Scientist: The target is the protein with UniProt accession A7UA95: ASLSLLSISDLVPDLQFIFFWMSNAIEILYFIQQKSPAYMQTIELMDDKAGSKESLLSATISANEEAMTILEEVIMYTFQQCVYYITKTLYVVLPGLLDCNPFGTEPSSEQCRRAAGVCVCAVCVMPEAVRRVVSVFQTTSDLLQQYQVHSEIQSQMFAYLFFFTNVSLFNQLIDKGPARGWFQRSRVLQIQASVKILLDWAKGAGHNHLAQKFFAKFCSTVTILASPPQQLSQMSWKALCAEHPSLKPVQLHRILTQYQLMAELGPLPIWQPSSEDEAYIYRTVDLLESFENH

The starting minibinder is: SKVRITIEVEGPPEVAEILAEVIRWLAEEAGAEEVEVRVEDGRVTITITGLSEEMAKYLLEFIKRLAEKYGVKVTYEIEEL

A model of the two together, with the target as the first chain:
């Protein structure tokens, strides 16, 4: 009960502390890398004939490498702490995406989006469940910009947040979807619309490529489940595997089984797994993804 | 509230001195009002004055992890100002 009150705004002071430390460590590491003895040694080898400096340069290089190693550890630790706090909040808010209805109140027609495959109007208030998720991503982006965190670190952080979102939503859908009715087509279309809002945020924030890469398993799942039966029944097992490489054979098999149940389709010969995949599916009992995937 | 941290580092002198310089730099960037490093008889003592208690806690956590990795022993005391 008290965990349902956790919001990203309650954690901002702690995150500001950690981002401040991470940003400063990154700046020092970048400074050392640009002015390291290795860089100066390269210059000296081009122009220098004095062999007496060789042992001093070597000792300096070794000391700088140790300092850089320590700074890399500080950066990694602060990064992990940021991720811990952010994903703690994200874990609480993500399940709401699976139950919300983004097609709620009737929107003004002049505000409807033309290009989207989802009817989301600018006049329609974003569903609260979606807003809470987007708020976590937006607050993270704002803090990274406030503390001028290096763009590579920003990319790694969003890559992990999309990975975390992917695993969390996929596991909830697989584990709870049958009992919660989440495999019904109308519900899948609502889920797809909610995910589209998050993906639009990612595109506007410049992270589309990270979302495409690290949020792929859940998005593939929703794409399959949202497909019309006429279209999906024409795709072979091999074609589906090629189209959705983020899905393990056992996961694809389970998704297709749930699709058949909800669409009232019998077994389709075209969806028969290959001999190799069938053996794998038979041996594999765990459908869920690990949050500790690299 | 502001604190003073006194950190003693025991270990190989080369590692202890490098760790001390990294700690000094991190404390200064974190807003410490004063940072003093003393190297005496192979022991390194770092005194950091003026960090908030919360920032001091995060700094000490980092130092403990680094000390463990690099095989140096670190002890510390915290005192409120």
């Amino acid at each position: 009960a008290s965990l349902s009150l956790l919001s990203i705004s309650d954690l901002v002071p702690d995150l500001q502390f950690i981002f401040f430390w991470m940003s400063n460590a990154i700046e020092i590491l970048y400074f050392i890398q640009q002015k390291s003895p290795a860089y100066m040694q390269t210059i000296e080898l081009m122009d220098d004939k004095a062999g007496s400096k060789e042992s001093l340069l070597s000792a300096t290089i070794s000391a700088n490498e140790e300092a850089m190693t320590i700074l890399e550890e500080v950066i990694m630790y602060t990064f992990q702490q940021c991720v811990y706090y952010i994903t703690k909040t994200l874990y609480v808010v993500l399940p709401g995406l699976l139950d919300c209805n983004p097609f709620g109140t009737e929107p003004s027609s002049e505000q409807c989006r033309r290009a989207a495959g989802v009817c989301v109007c600018a006049v329609c208030v974003m569903p609260e469940a979606v807003r809470r998720v987007v708020s976590v991503f937006q607050t993270t982006s704002d803090l990274l910009q406030q503390y001028q965190v290096h763009s590579e670190i920003q990319s790694q952080m969003f890559a992990y947040l999309f990975f975390f979102t992917n695993v969390s939503l996929f596991n909830q859908l697989i584990d709870k979807g049958p009992a919660r009715g989440w495999f019904q087509r109308s519900r899948v279309l609502q889920i797809q619309a909610s995910v589209k809002i998050l993906l639009d945020w990612a595109k506007g924030a410049g992270h589309n490529h990270l979302a495409q890469k690290f949020f792929a398993k859940f998005c593939s799942t929703v794409t399959i489940l949202a497909s019309p039966p006429q279209q999906l029944s024409q795709m072979s097992w091999k074609a589906l595997c090629a189209e959705h490489p983020s899905l393990k054979p056992v996961q694809l098999h389970r998704i297709l089984t749930q699709y058949q149940l909800m669409a009232e389709l019998g077994p389709l010969p075209i969806w028969q797994p290959s001999s190799e995949d069938e053996a794998y599916i038979y041996r594999t009992v765990d459908l869920l993804e690990s949050f500790e995937n690299h | 509230s502001k604190v003073r941290i006194t950190i003693e580092v025991e270990g190989p002198p080369e590692v202890a001195e490098i760790l001390a310089e990294v700690i000094r730099w991190l404390a200064e960037e974190a807003g410490a009002e004063e940072v003093e490093v003393r190297v005496e008889d192979g022991r390194v003592t770092i005194t950091i004055t003026g960090l908030s208690e919360e920032m001091a806690k995060y700094l000490l956590e980092f130092i403990k992890r680094l000390a463990e990795k690099y095989g140096v022993k670190v002890t510390y005391e915290i005192e409120e100002l």

All structures and binding effects here are computed from modelled interfaces, not measured.

What happens with I18F and F62L in the binder?

Colleague: The starting design has no reliable placement on the target, so neither old residue has known contacts. Predicted binding stays equally poor. The variant also fails to settle, and the start remains the incumbent, our best design so far.

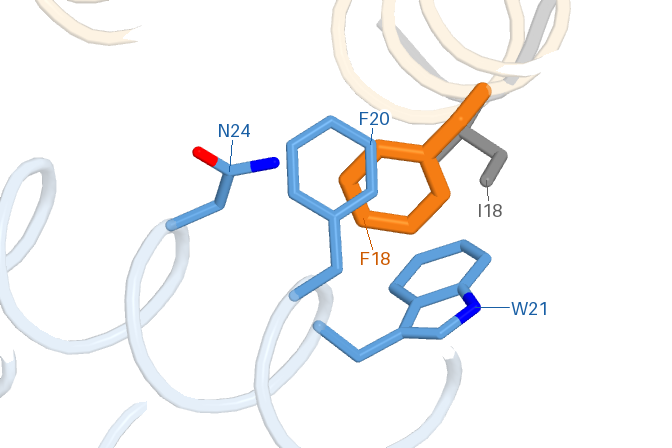
I18F near target Phe20, Trp21 and Asn24, with the old binder overlaid on the new pose, the old side chain gray, the new orange and target residues blue. Each close-up shows one of several predicted models, with close polar atoms joined by dashes; the text follows the consensus of the predictions, so the two can differ.

Scientist: What about E54R, L59F and R65Y, all in the binder's second helix?

Colleague: Again there are no earlier contacts to compare. Predicted affinity rises sharply, making this the incumbent. Arg54 lies against target Phe17, and Phe59 against target Trp21. Tyr65 hydrogen-bonds to target Glu73 and rests on target Tyr77. Tyrosine plausibly suits that spot by offering both a hydroxyl and a ring, though this trial cannot divide the credit.

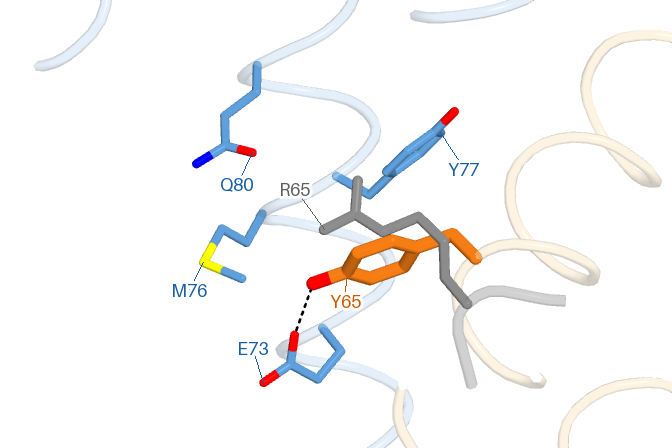
R65Y with target Glu73, Met76, Tyr77 and Gln80.

Scientist: And L26M, R54Y, E61S, L66M and K69Y?

Colleague: In the first helix, Leu26 touches target Asn24, Ala25 and Ile28. In the second, Arg54 meets target Phe17, Glu61 hydrogen-bonds to target Gln81, Leu66 covers target Ile70 and Val74, and Lys69 forms a salt bridge with target Glu73. The variant is predicted to bind far worse and is dropped. It has no dependable pose. Losing the salt bridge or disturbing the leucine packing could be responsible.

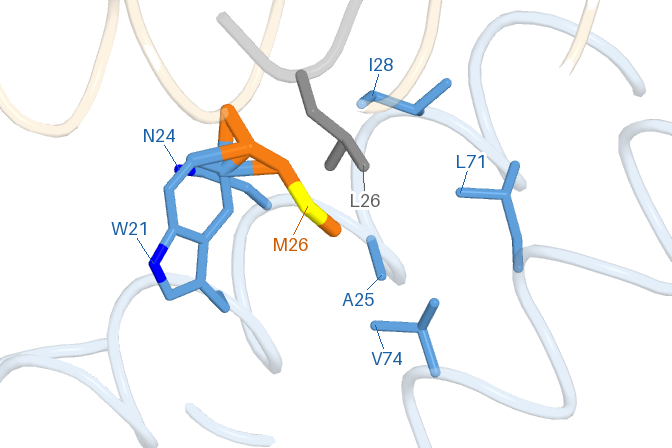
L26M with target Trp21, Asn24, Ala25 and Ile28.

Scientist: How do W25I, L26I, Y58V and F59L fare?

Colleague: Trp25 sits against target Ile28, Ile32 and Ala67, beside binder Leu26 and its patch. Tyr58 hydrogen-bonds to target Asp14 and touches target Phe17 and Ile18, while Phe59 meets target Trp21. Predicted binding is greatly reduced, so the incumbent stays. No clear placement survives, perhaps because smaller aliphatic side chains cannot cover the surface that the aromatic rings do.

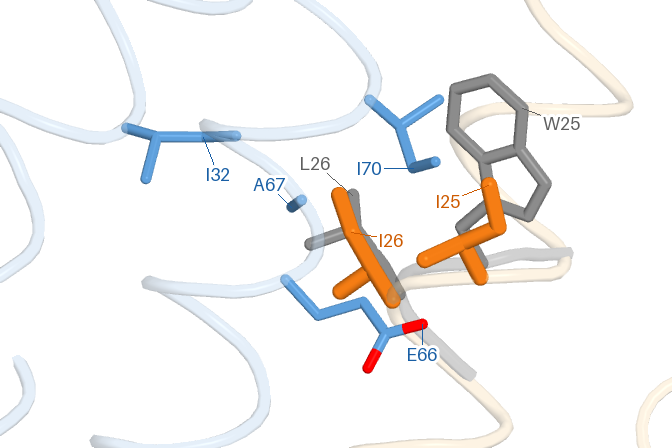
L26I and W25I near target Ile32, Glu66, Ala67 and Ile70, with the old binder overlaid on the new pose.

Scientist: What do F59L, F62L and Y65R do?

Colleague: Phe59 touches target Trp21, Phe62 lies among target Trp21, Val74 and Tyr77, and Tyr65 engages target Glu73 and Tyr77. Predicted affinity probably falls, and the swaps are not kept. Both leucines retain the old partners, while Arg65 forms a salt bridge with Glu73 and still touches Tyr77. Elsewhere binder Leu19 and Tyr58 gain contacts, but Leu51 leaves target Trp21 and Met55 loses its backbone hydrogen bond to it. That rearrangement may cost more than the charge pair supplies.

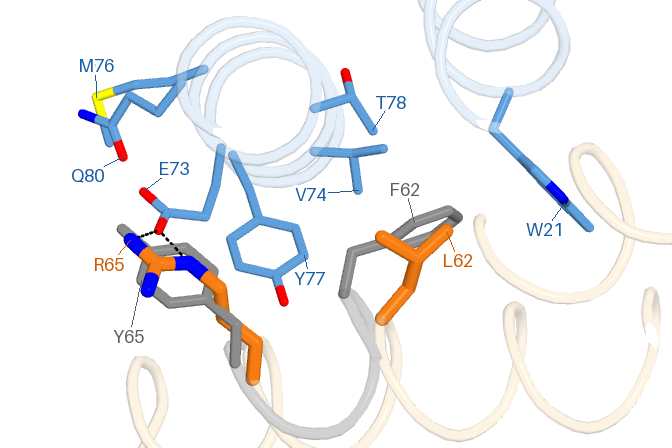
F62L and Y65R with target Trp21, Glu73, Val74 and Tyr77.

Scientist: Suppose the swaps are E21Q, F59L, E61T, F62I and L81K.

Colleague: Binder Glu21, in the first helix, and Leu81, at the chain's end, have no lasting contacts. Glu61 bonds to target Gln81, and both phenylalanines border target Trp21. The combination is computed to be slightly favorable and becomes the incumbent. Leu59 still meets Trp21, so a ring seems unnecessary there. Thr61 touches target Tyr77, and Ile62 adds target Thr78 to its predecessor's partners. Binder Ile18 and Leu19 reach target Ile70, and Leu26 trades packing against target Asn24 for a backbone hydrogen bond. The helices may seat a little better.

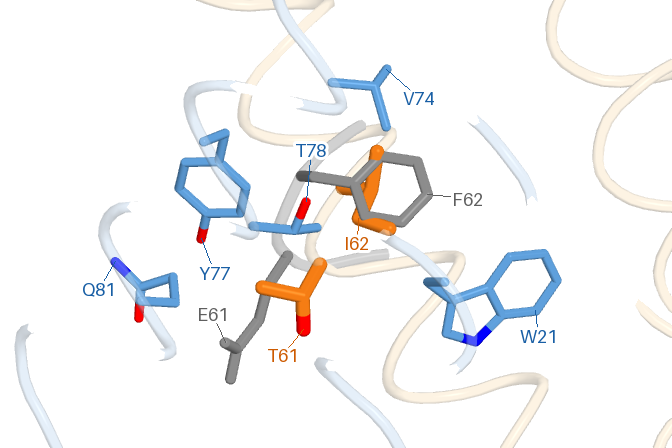
F62I and E61T with target Trp21, Val74, Tyr77, Thr78 and Gln81.

Scientist: What about V15I, L51I, E53K and T61K?

Colleague: Leu51, in the third strand, touches target Trp21, and Thr61 touches target Tyr77. Val15 and Glu53 have no regular partners. Predicted binding is essentially unchanged, so the incumbent stands. Ile51 loses Trp21, and Lys61 only grazes target Tyr77 and Tyr85, suggesting that neither old contact is crucial.

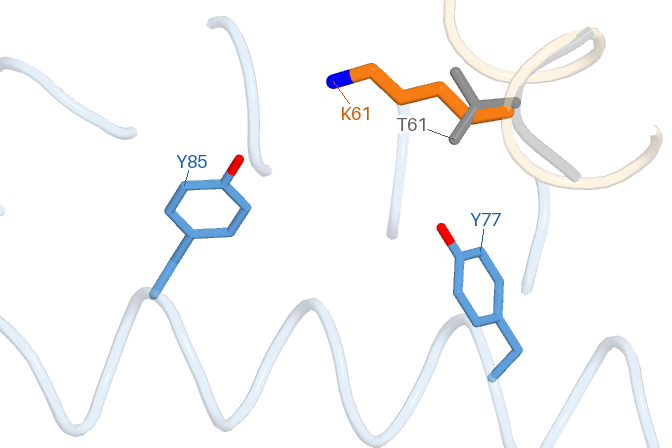
T61K with target Tyr77 and Tyr85.

Scientist: And R43E, E53K and T61Q?

Colleague: Arg43, in the third strand, and Glu53, in the second helix, hold no target residue, while Thr61 rests on target Tyr77. Predicted affinity stays about level, and nothing is carried forward. Gln61 just brushes Tyr77. Binder Tyr65 gains target Met76, but Ile18 loses target Ala67 and Glu29 approaches the like-charged target Glu27. These shifts may cancel.

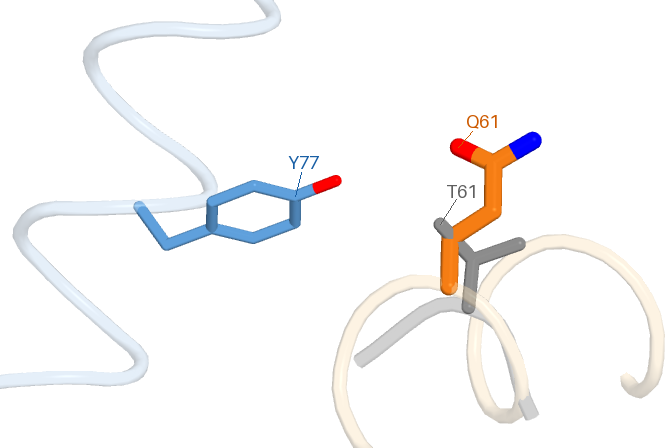
T61Q with target Tyr77.

Scientist: What if only R43E and E53K are made?

Colleague: Neither old residue engages the target consistently. The pair is computed to be about neutral and is not kept. The new side chains find no partners either, which probably explains why reversing their charges matters so little.

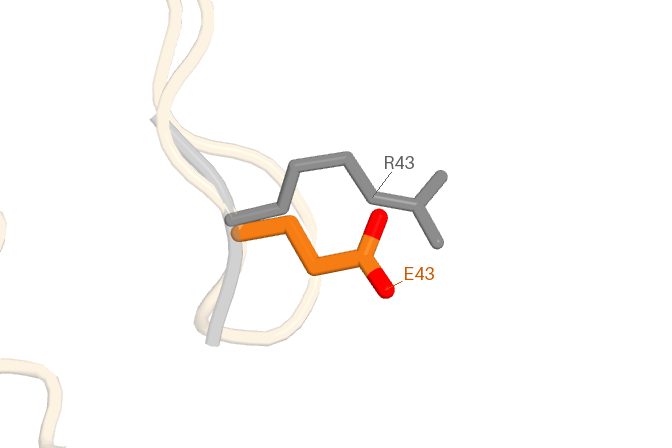
R43E, with no target residue near enough to draw.

Scientist: And R43E with T61Q?

Colleague: Of the old residues, only Thr61 has a partner, target Tyr77. Predicted binding is slightly improved, giving a new incumbent. Glu43 stays clear of the target and Gln61 skims Tyr77. The contacts do not explain this small gain, which is absent when E53K accompanies the same swaps.

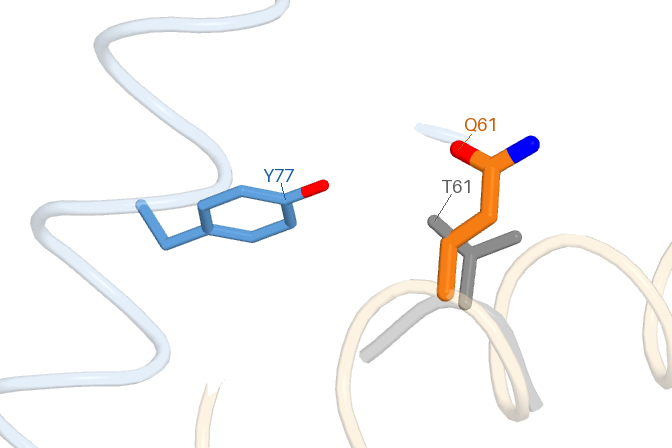
T61Q beside target Tyr77.

Scientist: What does Y65L do alone?

Colleague: Tyr65 hydrogen-bonds to target Glu73 and lies against both it and target Tyr77. Predicted affinity falls steeply, so tyrosine stays. Leu65 keeps only Tyr77. Binder Ile18 and Leu19 also lose target Ile70, and Leu51 loses target Trp21. This swap isolates the position: tyrosine's hydroxyl and long, flat ring likely anchor the wider interface in a way leucine cannot.

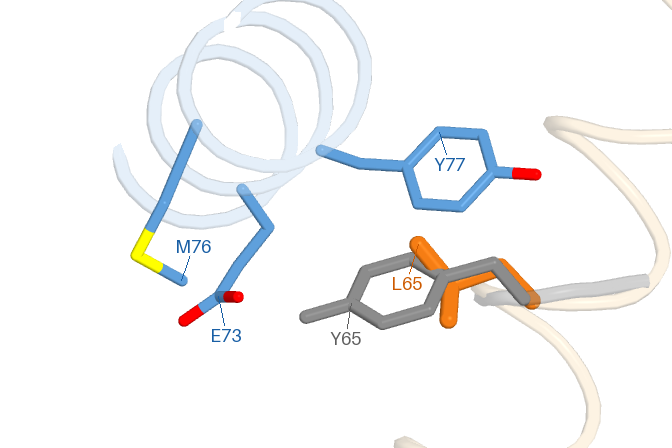
Y65L with target Glu73, Met76 and Tyr77.

Scientist: How about E10K and E53K?

Colleague: Glu10, in the first strand, lacks a stable target contact, as does Glu53. The variant is predicted to bind about as well, leaving the incumbent in place. Neither lysine engages the target, so charge at these positions appears to matter little.

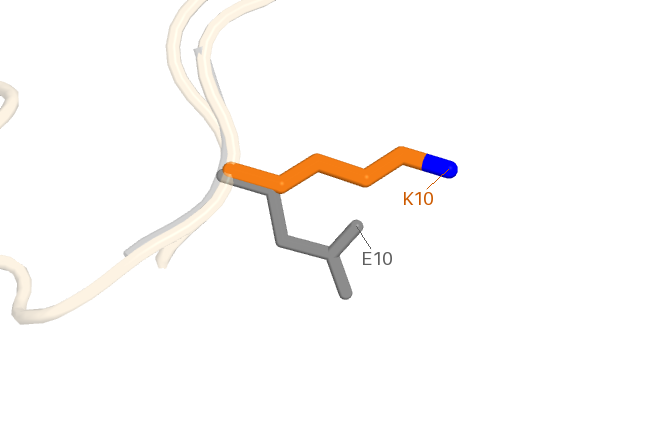
E10K, with no target residue within drawing range.

Scientist: And Q21H, E43R and Q61E?

Colleague: Gln61 lightly touches target Tyr77, while Gln21 and Glu43 have no persistent partners. Predicted binding is roughly unchanged, and the incumbent holds. Glu61 makes the same glancing contact, and His21 and Arg43 remain free, consistent with these positions being peripheral.

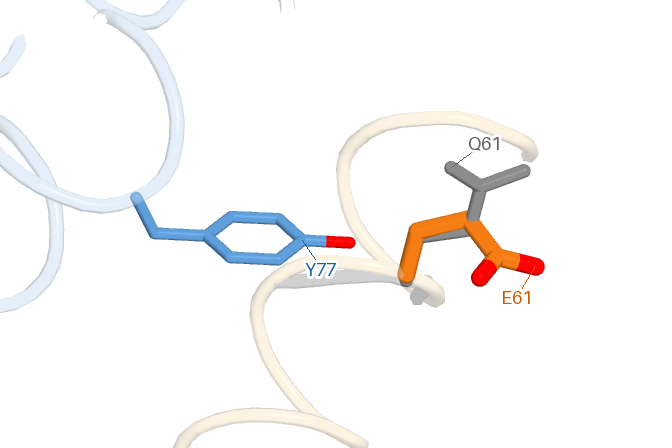
Q61E with target Tyr77.

Scientist: What happens with V22W, A30G and L59Y?

Colleague: In the first helix, Val22 nestles among target Ala67, Ile70 and Leu71, and Ala30 meets target Phe20 and Trp21. Leu59 also touches Trp21. The set is computed to be strongly unfavorable and is discarded. No trustworthy pose remains. Tryptophan may overfill valine's space, glycine may loosen the helix, or tyrosine may bury an unpaired hydroxyl, but their effects cannot be separated.

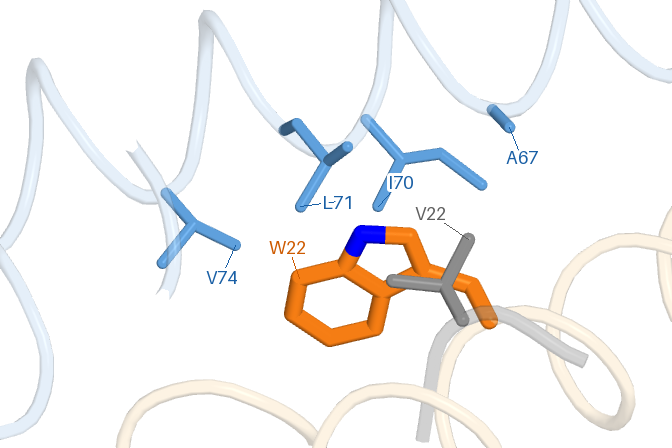
V22W with target Ala67, Ile70, Leu71 and Val74.

Scientist: Which design is best overall?

Colleague: The incumbent, predicted to bind far better than the start, carries E21Q, R43E, E54R, E61Q, F62I, R65Y and L81K: SKVRITIEVEGPPEVAEILAQVIRWLAEEAGAEEVEVRVEDGEVTITITGLSERMAKYLLQIIKYLAEKYGVKVTYEIEEK

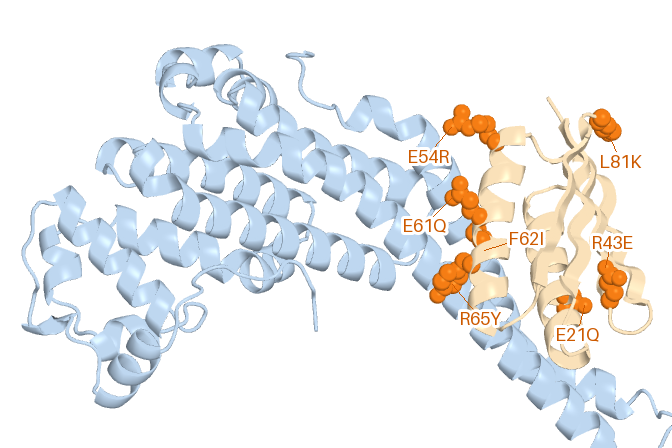
The final complex, with the target pale blue, the binder pale orange and side chains that differ from the start as orange spheres.

Scientist: So what does this target want from a binder?

Colleague: The predictions favor two helices presenting a hydrophobic face with polar edges. The clearest preference is tyrosine at binder position 65, against target Glu73 and Tyr77. Nonpolar binder residues Leu26, Ala30, Met55, Leu59 and Ile62 surround target Trp21. Binder Val22 and Leu66 cover target Ile70, and Trp25 spans target Ile28 and Ile32. At the edges, binder Arg54 and Lys69 pair with target Asp14 and Glu73 respectively, and Tyr58 hydrogen-bonds to Asp14.

The predictions disfavor leucine at 65. Less certainly, since those swaps come in groups, they also argue against bulk at 22, glycine at 30, smaller side chains at 25 and 58, and losing the positive charges at 54 and 69. Binder positions 10, 21, 43, 53 and 61 appear to tolerate varied polar residues.